Engineer: The target is a BrnT family toxin from Pseudomonas: MMNTFRIQYDETSNVANLQQHAGISLADAEAVFYDEGALRLHDHDHDQQPWIIMGLDATRRLLVAAYTHAGPGVVQVTGARIASSHEARQYLEN

The starting minibinder is: LTPEEWVVAVAKQVFLMKAEDDPKLAALVRKAMGKAQRLARKARTDGQALKEIKKIVKKSTKIVNLIVLGKITNKQLAKKLEKIKGMAKNALN

Backbone model:
């Protein structure tokens, strides 16, 4: 049984992300949500949004993506970037 | 991806970031970790390859930690990458 859900993003945010983060699109973050090794990175479980997920994308880049829940089975990605070396160490310790 | 494939992919990214100002080192990273990637794929179906890639995974993880801690120079990284390249080449025989 496949675990599927829908990614969405605001196009203005997507253009901004491409400009700020070496051509990484918010669409690139979709694969991260399917990475079985993905790590949720946030300081508090309860109130802080956006939430942060780190994982491998379709081209095997380790990305950090910010997201919110937009409805049942739907996430809105608000930012994506290449993981730092420190974050990569956290992923490997996962 | 297998756990070994994940580690090799992530380690390669970290090594390339460390080597960003050093084209010769970046080329060595790609060569060594390319061989490691091939070995990791072979390990999906070959138990001996799995034993060998696990050794490379442990070494790669230690190198990632040294990079994060700022405790490795590019010259030292190059030496470790030559060793990984040799290990992977021998295991791919």
């Amino acid at each position: 049984m496949m675990n599927t859900f829908r990614i969405q993003y605001d196009e203005t945010s997507n253009v901004a992300n491409l400009q700020q983060h070496a051509g990484i699109s918010l669409a690139d973050a979709e694969a991260v949500f399917y990475d079985e090794g993905a790590l949720r990175l946030h300081d508090h479980d309860h109130d802080q949004q956006p939430w942060i997920i780190m994982g491998l994308d379709a081209t095997r880049r380790l990305l950090v993506a910010a997201y919110t829940h937009a409805g049942p089975g739907v996430v809105q990605v608000t930012g994506a970037r290449i993981a730092s070396s420190h974050e990569a160490r956290q992923y490997l310790e996962n | 991806l297998t756990p070994e494939e994940w580690v090799v992919a992530v380690a390669k990214q970290v090594f390339l970031m460390k080597a960003e100002d050093d084209p010769k080192l970046a080329a060595l990273v790609r060569k060594a970790m390319g061989k490691a990637q091939r070995l990791a794929r072979k390990a999906r179906t070959d138990g001996q390859a799995l034993k060998e890639i696990k050794k490379i995974v442990k070494k790669s993880t230690k190198i990632v930690n040294l990079i994060v801690l700022g405790k490795i120079t590019n010259k030292q990284l190059a030496k470790k990458l030559e060793k990984i390249k040799g290990m992977a080449k021998n295991a791919l025989n």

Analyst: Every structure and binding effect discussed here is computed, not measured.

Engineer: What does the binder mutation M17E do?

Analyst: M17, in helix 1, rests against target S84. Glutamate is expected to hurt, so the starting design remains the incumbent. The variant has no reliable pose, which leaves the cause unclear.

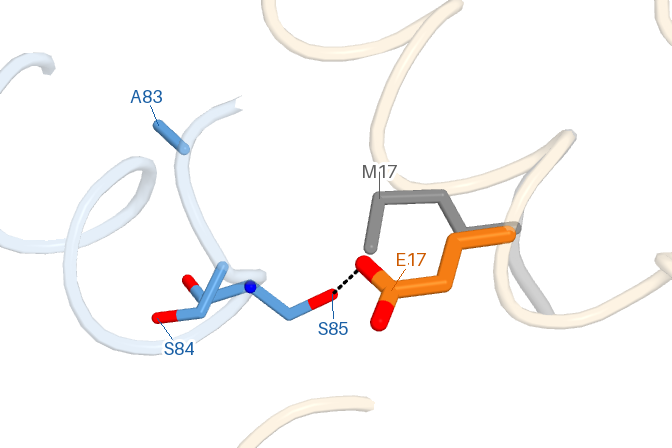
M17E beside target A83, S84 and S85, with the old side chain gray, the new one orange and target residues blue. Only one of the repeated predictions is pictured each time, with dashes for its possible hydrogen bonds; the text follows the consensus of the predictions, so the two can differ.

Engineer: And L69D, in helix 3?

Analyst: L69 only grazes target R89. The variant is a better predicted binder and becomes the incumbent. D69 forms a salt bridge with R89, which probably outweighs binder V64 losing its contact with that arginine.

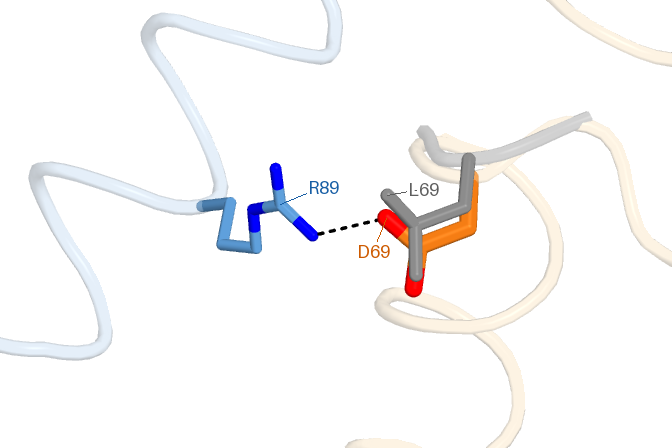
L69D beside target R89.

Engineer: With D69 in place, what about V64L?

Analyst: V64, also in helix 3, packs against target L92. Leucine is expected to hurt badly. No dependable pose emerges, but since both side chains are hydrophobic, the trouble may be leucine's extra length or different branching.

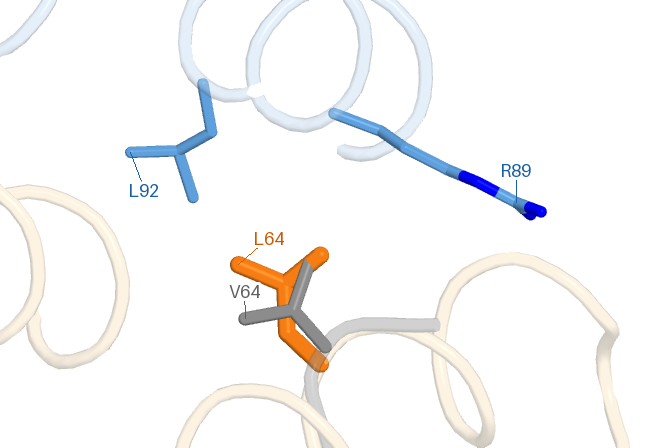
V64L with target R89 and L92.

Engineer: How does N65Y fare next door?

Analyst: N65 just brushes target R89. Tyrosine makes a far poorer predicted binder. The variant cannot be placed with confidence, so there are no contacts to explain the drop.

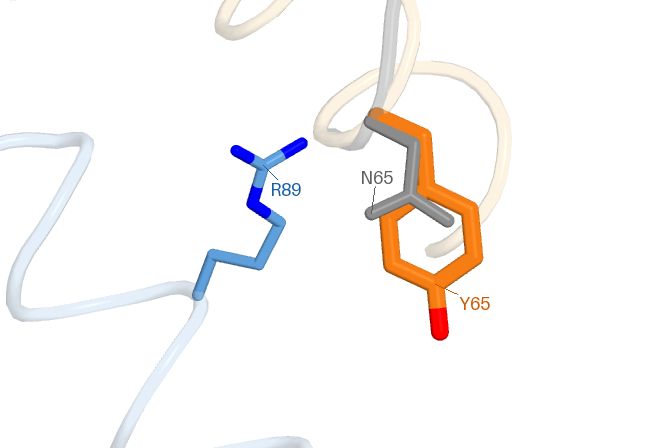
N65Y overlaid on the incumbent's pose, near target R89.

Engineer: What happens with V68S?

Analyst: V68 sets helix 3 against target S85, H86 and R89. Serine is expected to hurt greatly. The pose is uncertain, though a small polar group plausibly cannot replace valine's nonpolar packing on that target helix.

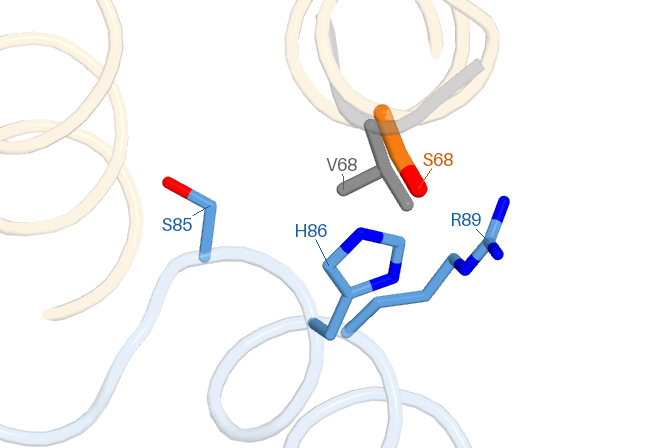
V68S overlaid on the incumbent's pose, with target S85, H86 and R89.

Engineer: What about M17E now that the binder carries D69?

Analyst: M17 still lies against target S84. This time predicted binding is about unchanged, and methionine stays. E17 hydrogen-bonds to target S85, including its backbone, which may just repay the lost packing. The same mutation can evidently fare differently in a different background.

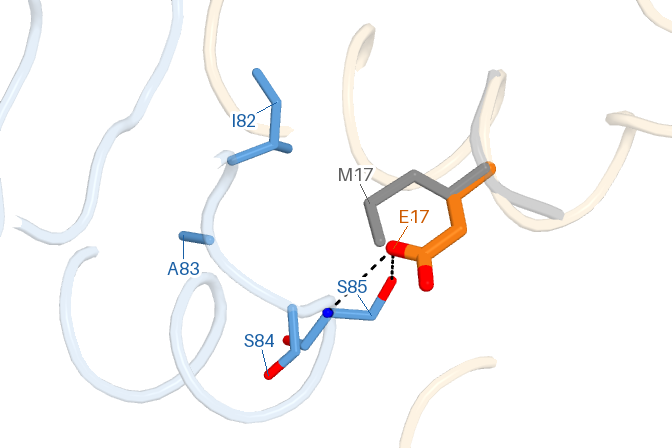
M17E with target I82, A83, S84 and S85.

Engineer: And V68Y, replacing the valine that touches target S85, H86 and R89?

Analyst: That is a much poorer predicted binder, with no trustworthy pose. The ring may be too bulky for the space. Together with serine, it suggests a site sensitive to both size and polarity.

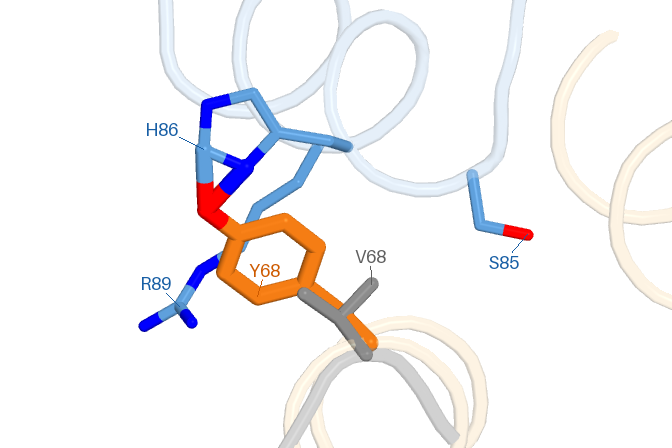
V68Y with target S85, H86 and R89.

Engineer: What does D69E do?

Analyst: D69 holds the salt bridge to target R89. Glutamate is expected to hurt severely, and the binder has no convincing placement. The charge is the same, so the extra methylene may put the carboxylate in the wrong spot or make it costlier to hold still.

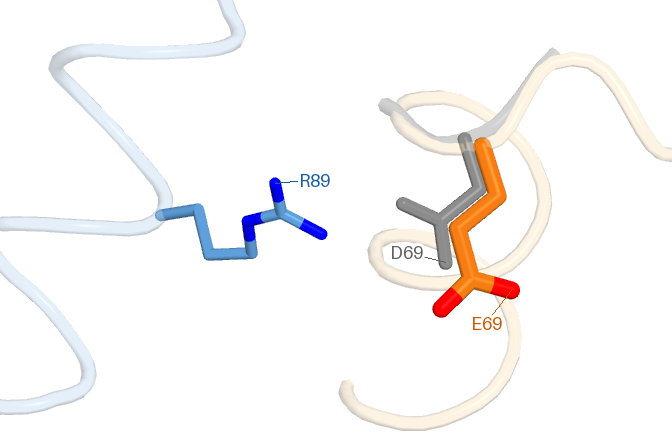
D69E overlaid on the incumbent's pose, beside target R89.

Engineer: How about R41E, in helix 2?

Analyst: Binder R41 sits near target R60, positive against positive. The reversal is expected to help, and E41 joins D69 in the incumbent. It forms a salt bridge with R60, so the likely gain is a repulsion turned into an attraction.

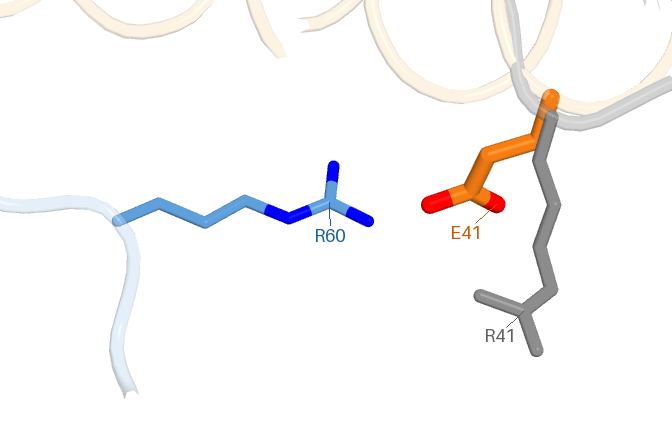
R41E beside target R60.

Engineer: What about W6R, in helix 1?

Analyst: W6 leans on L56, in a target strand. The variant is a better predicted binder, so R6 is carried forward too. It keeps the L56 contact and adds packing against target Y91, while binder A9 meets target L56 and binder Q37 meets target R60. Arginine's long stem and flat head can both pack, and removing the bulky indole may let neighbors settle closer.

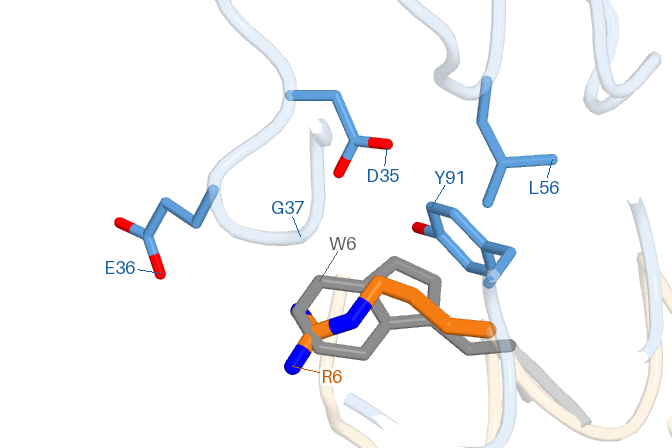
W6R with target D35, E36, G37, L56 and Y91.

Engineer: And K12E, along the same helix?

Analyst: K12 has no lasting contact with the target. The mutation is expected to make little difference and is not kept. E12 finds no steady partner either, which probably explains why this charge reversal matters so little.

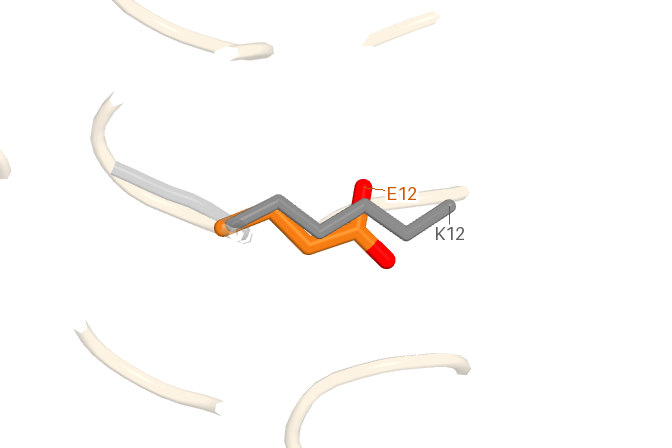
K12E, with no target residue near enough to draw.

Engineer: What happens with Q13F?

Analyst: Q13 hydrogen-bonds to the backbone of target L62 and packs against target L62 and I82. Phenylalanine gives a poorer predicted binder. It keeps that packing and adds target A83, but cannot make the hydrogen bond. Elsewhere, binder M17 replaces binder V14 against target S85, and a salt bridge that the incumbent's E5 makes with target R60 disappears. Extra nonpolar contact apparently does not cover the polar losses.

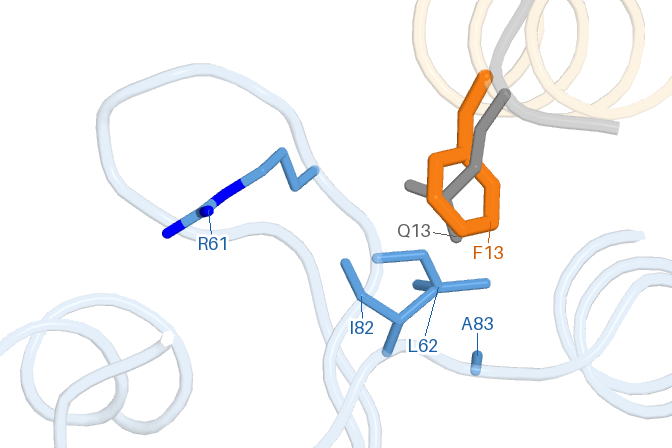
Q13F with target R61, L62, I82 and A83.

Engineer: How does N65Y do alongside R6, E41 and D69?

Analyst: N65 again only skims target R89. Predicted binding is about level here, so asparagine stays. Y65 lies against target R89 and E93, while binder V64 loses the R89 contact it has regained in this incumbent. That may be an even trade, though it does not explain why the same mutation fares so much worse in the earlier background.

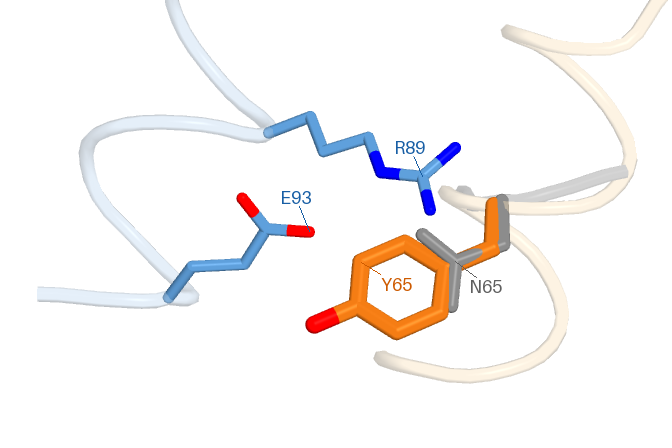
N65Y with target R89 and E93.

Engineer: What about Q37R, in helix 2?

Analyst: Q37 rests on target R60. Arginine is expected to be roughly neutral, and the incumbent stands. R37 still packs there despite bringing like charges together. Perhaps the flexible side chains keep their charged tips in water, softening the repulsion.

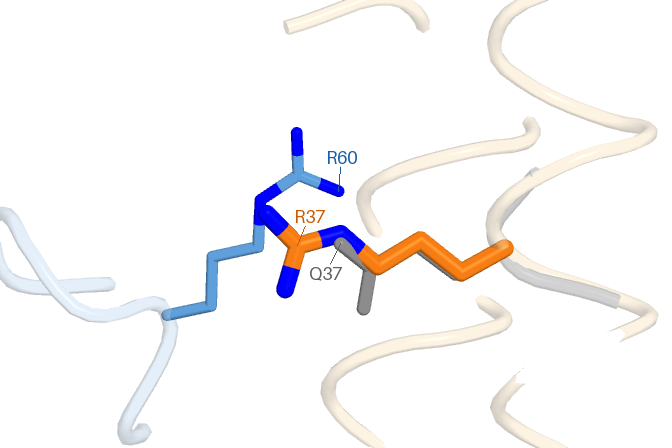
Q37R beside target R60.

Engineer: And Q37D, at that same contact with target R60?

Analyst: Predicted binding again hardly moves, so glutamine stays. D37 forms a salt bridge with R60, but binder E5 and E41 lose theirs, and binder A9 comes off target L56. The acids seem to compete for one arginine, so the new bridge only displaces existing ones.

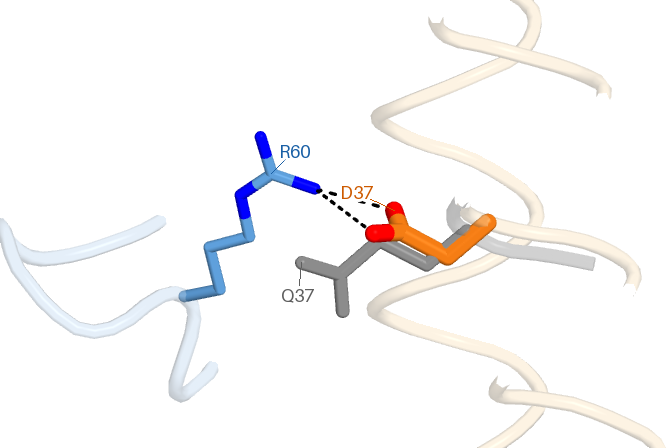
Q37D beside target R60.

Engineer: What does V64E do?

Analyst: In the incumbent, V64 packs against target R89 and L92. Glutamate is expected to hurt. E64 makes only glancing contact with target A88, R89 and L92. Binder R6 gains a salt bridge with target D35, but binder V7 and A9 lose target L92 and L56, respectively. As with leucine, a longer side chain seems to fit poorly, and this one also brings charge to a nonpolar patch.

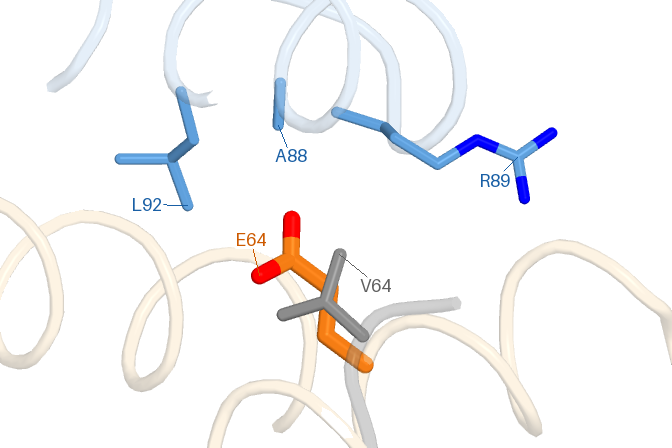
V64E with target A88, R89 and L92.

Engineer: How about Q13V?

Analyst: Q13 reaches target I82 and L62 and bonds to the latter's backbone. The valine variant is a poorer predicted binder. V13 scarcely reaches target R60 and L62, although binder M17 picks up target S85. Valine and phenylalanine both forfeit the backbone hydrogen bond, which points to it as glutamine's likely advantage.

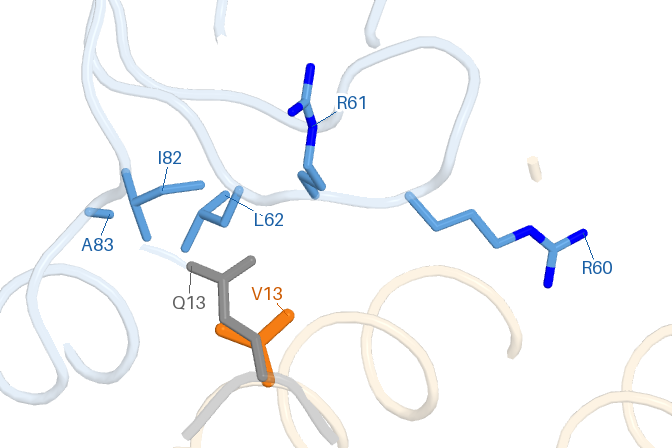
Q13V with target R60, R61, L62, I82 and A83.

Engineer: And V68R?

Analyst: V68 still sits against target S85, H86 and R89. Arginine is expected to hurt sharply. R68 keeps H86 and R89 but loses S85, and puts its positive charge near R89. Binder N65 gains a hydrogen bond to R89, while binder R6 bridges to target D35 and trades packing on target Y91 for a hydrogen bond. Binder E5 and A9 lose target R60 and L56, respectively. Bulk and repulsion probably shift the interface, consistent with a site suited to compact valine.

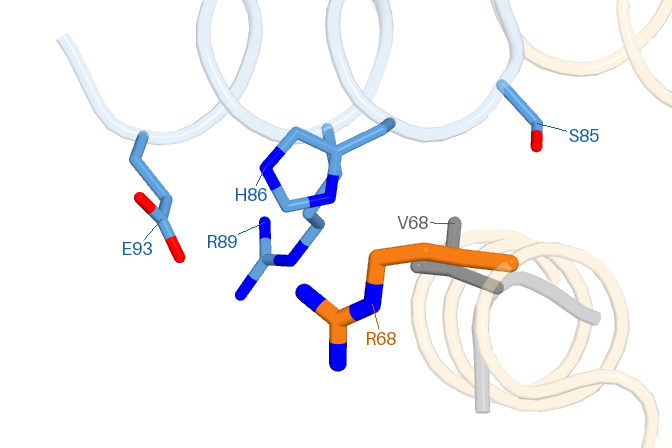
V68R with target S85, H86, R89 and E93.

Engineer: Which design comes out best overall?

Analyst: The incumbent carrying W6R, R41E and L69D, a far better predicted binder than the start, with a confidently modelled interface. Its sequence is: LTPEERVVAVAKQVFLMKAEDDPKLAALVRKAMGKAQRLAEKARTDGQALKEIKKIVKKSTKIVNLIVDGKITNKQLAKKLEKIKGMAKNALN

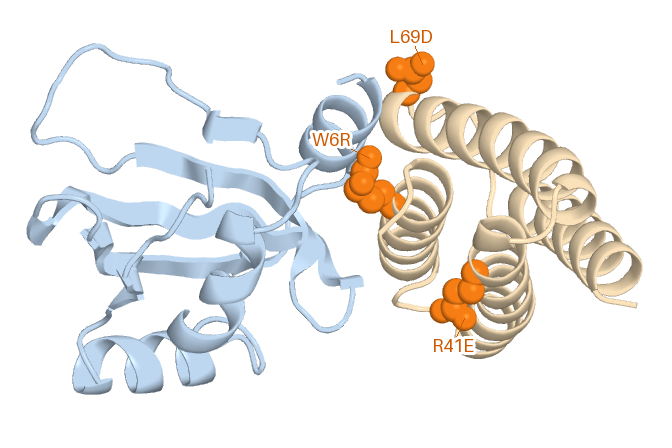
The whole final complex, with the target pale blue, the binder pale orange and the side chains that differ from the start as orange spheres.

Engineer: So what does this target want from a binder?

Analyst: The predictions favor a close-fitting nonpolar core with acids facing the target's arginines. On the binder, that means aspartate at 69 for target R89, glutamate at 41 for target R60, and compact valines at 64 and 68 against the target helix bearing S85, R89 and L92. They also favor glutamine at 13 for the backbone of target L62, and arginine over tryptophan at 6, against target L56 and Y91. Binder V7, V10 and V14 fill out the modelled core, though no variant tests them.

The predictions disfavor longer side chains at 64, serine or bulky residues at 68, lengthening the acid at 69, and giving up the hydrogen bond at 13. Adding an acid brings no expected gain where it has no partner, as at 12, or where its partner is already engaged, as at 37.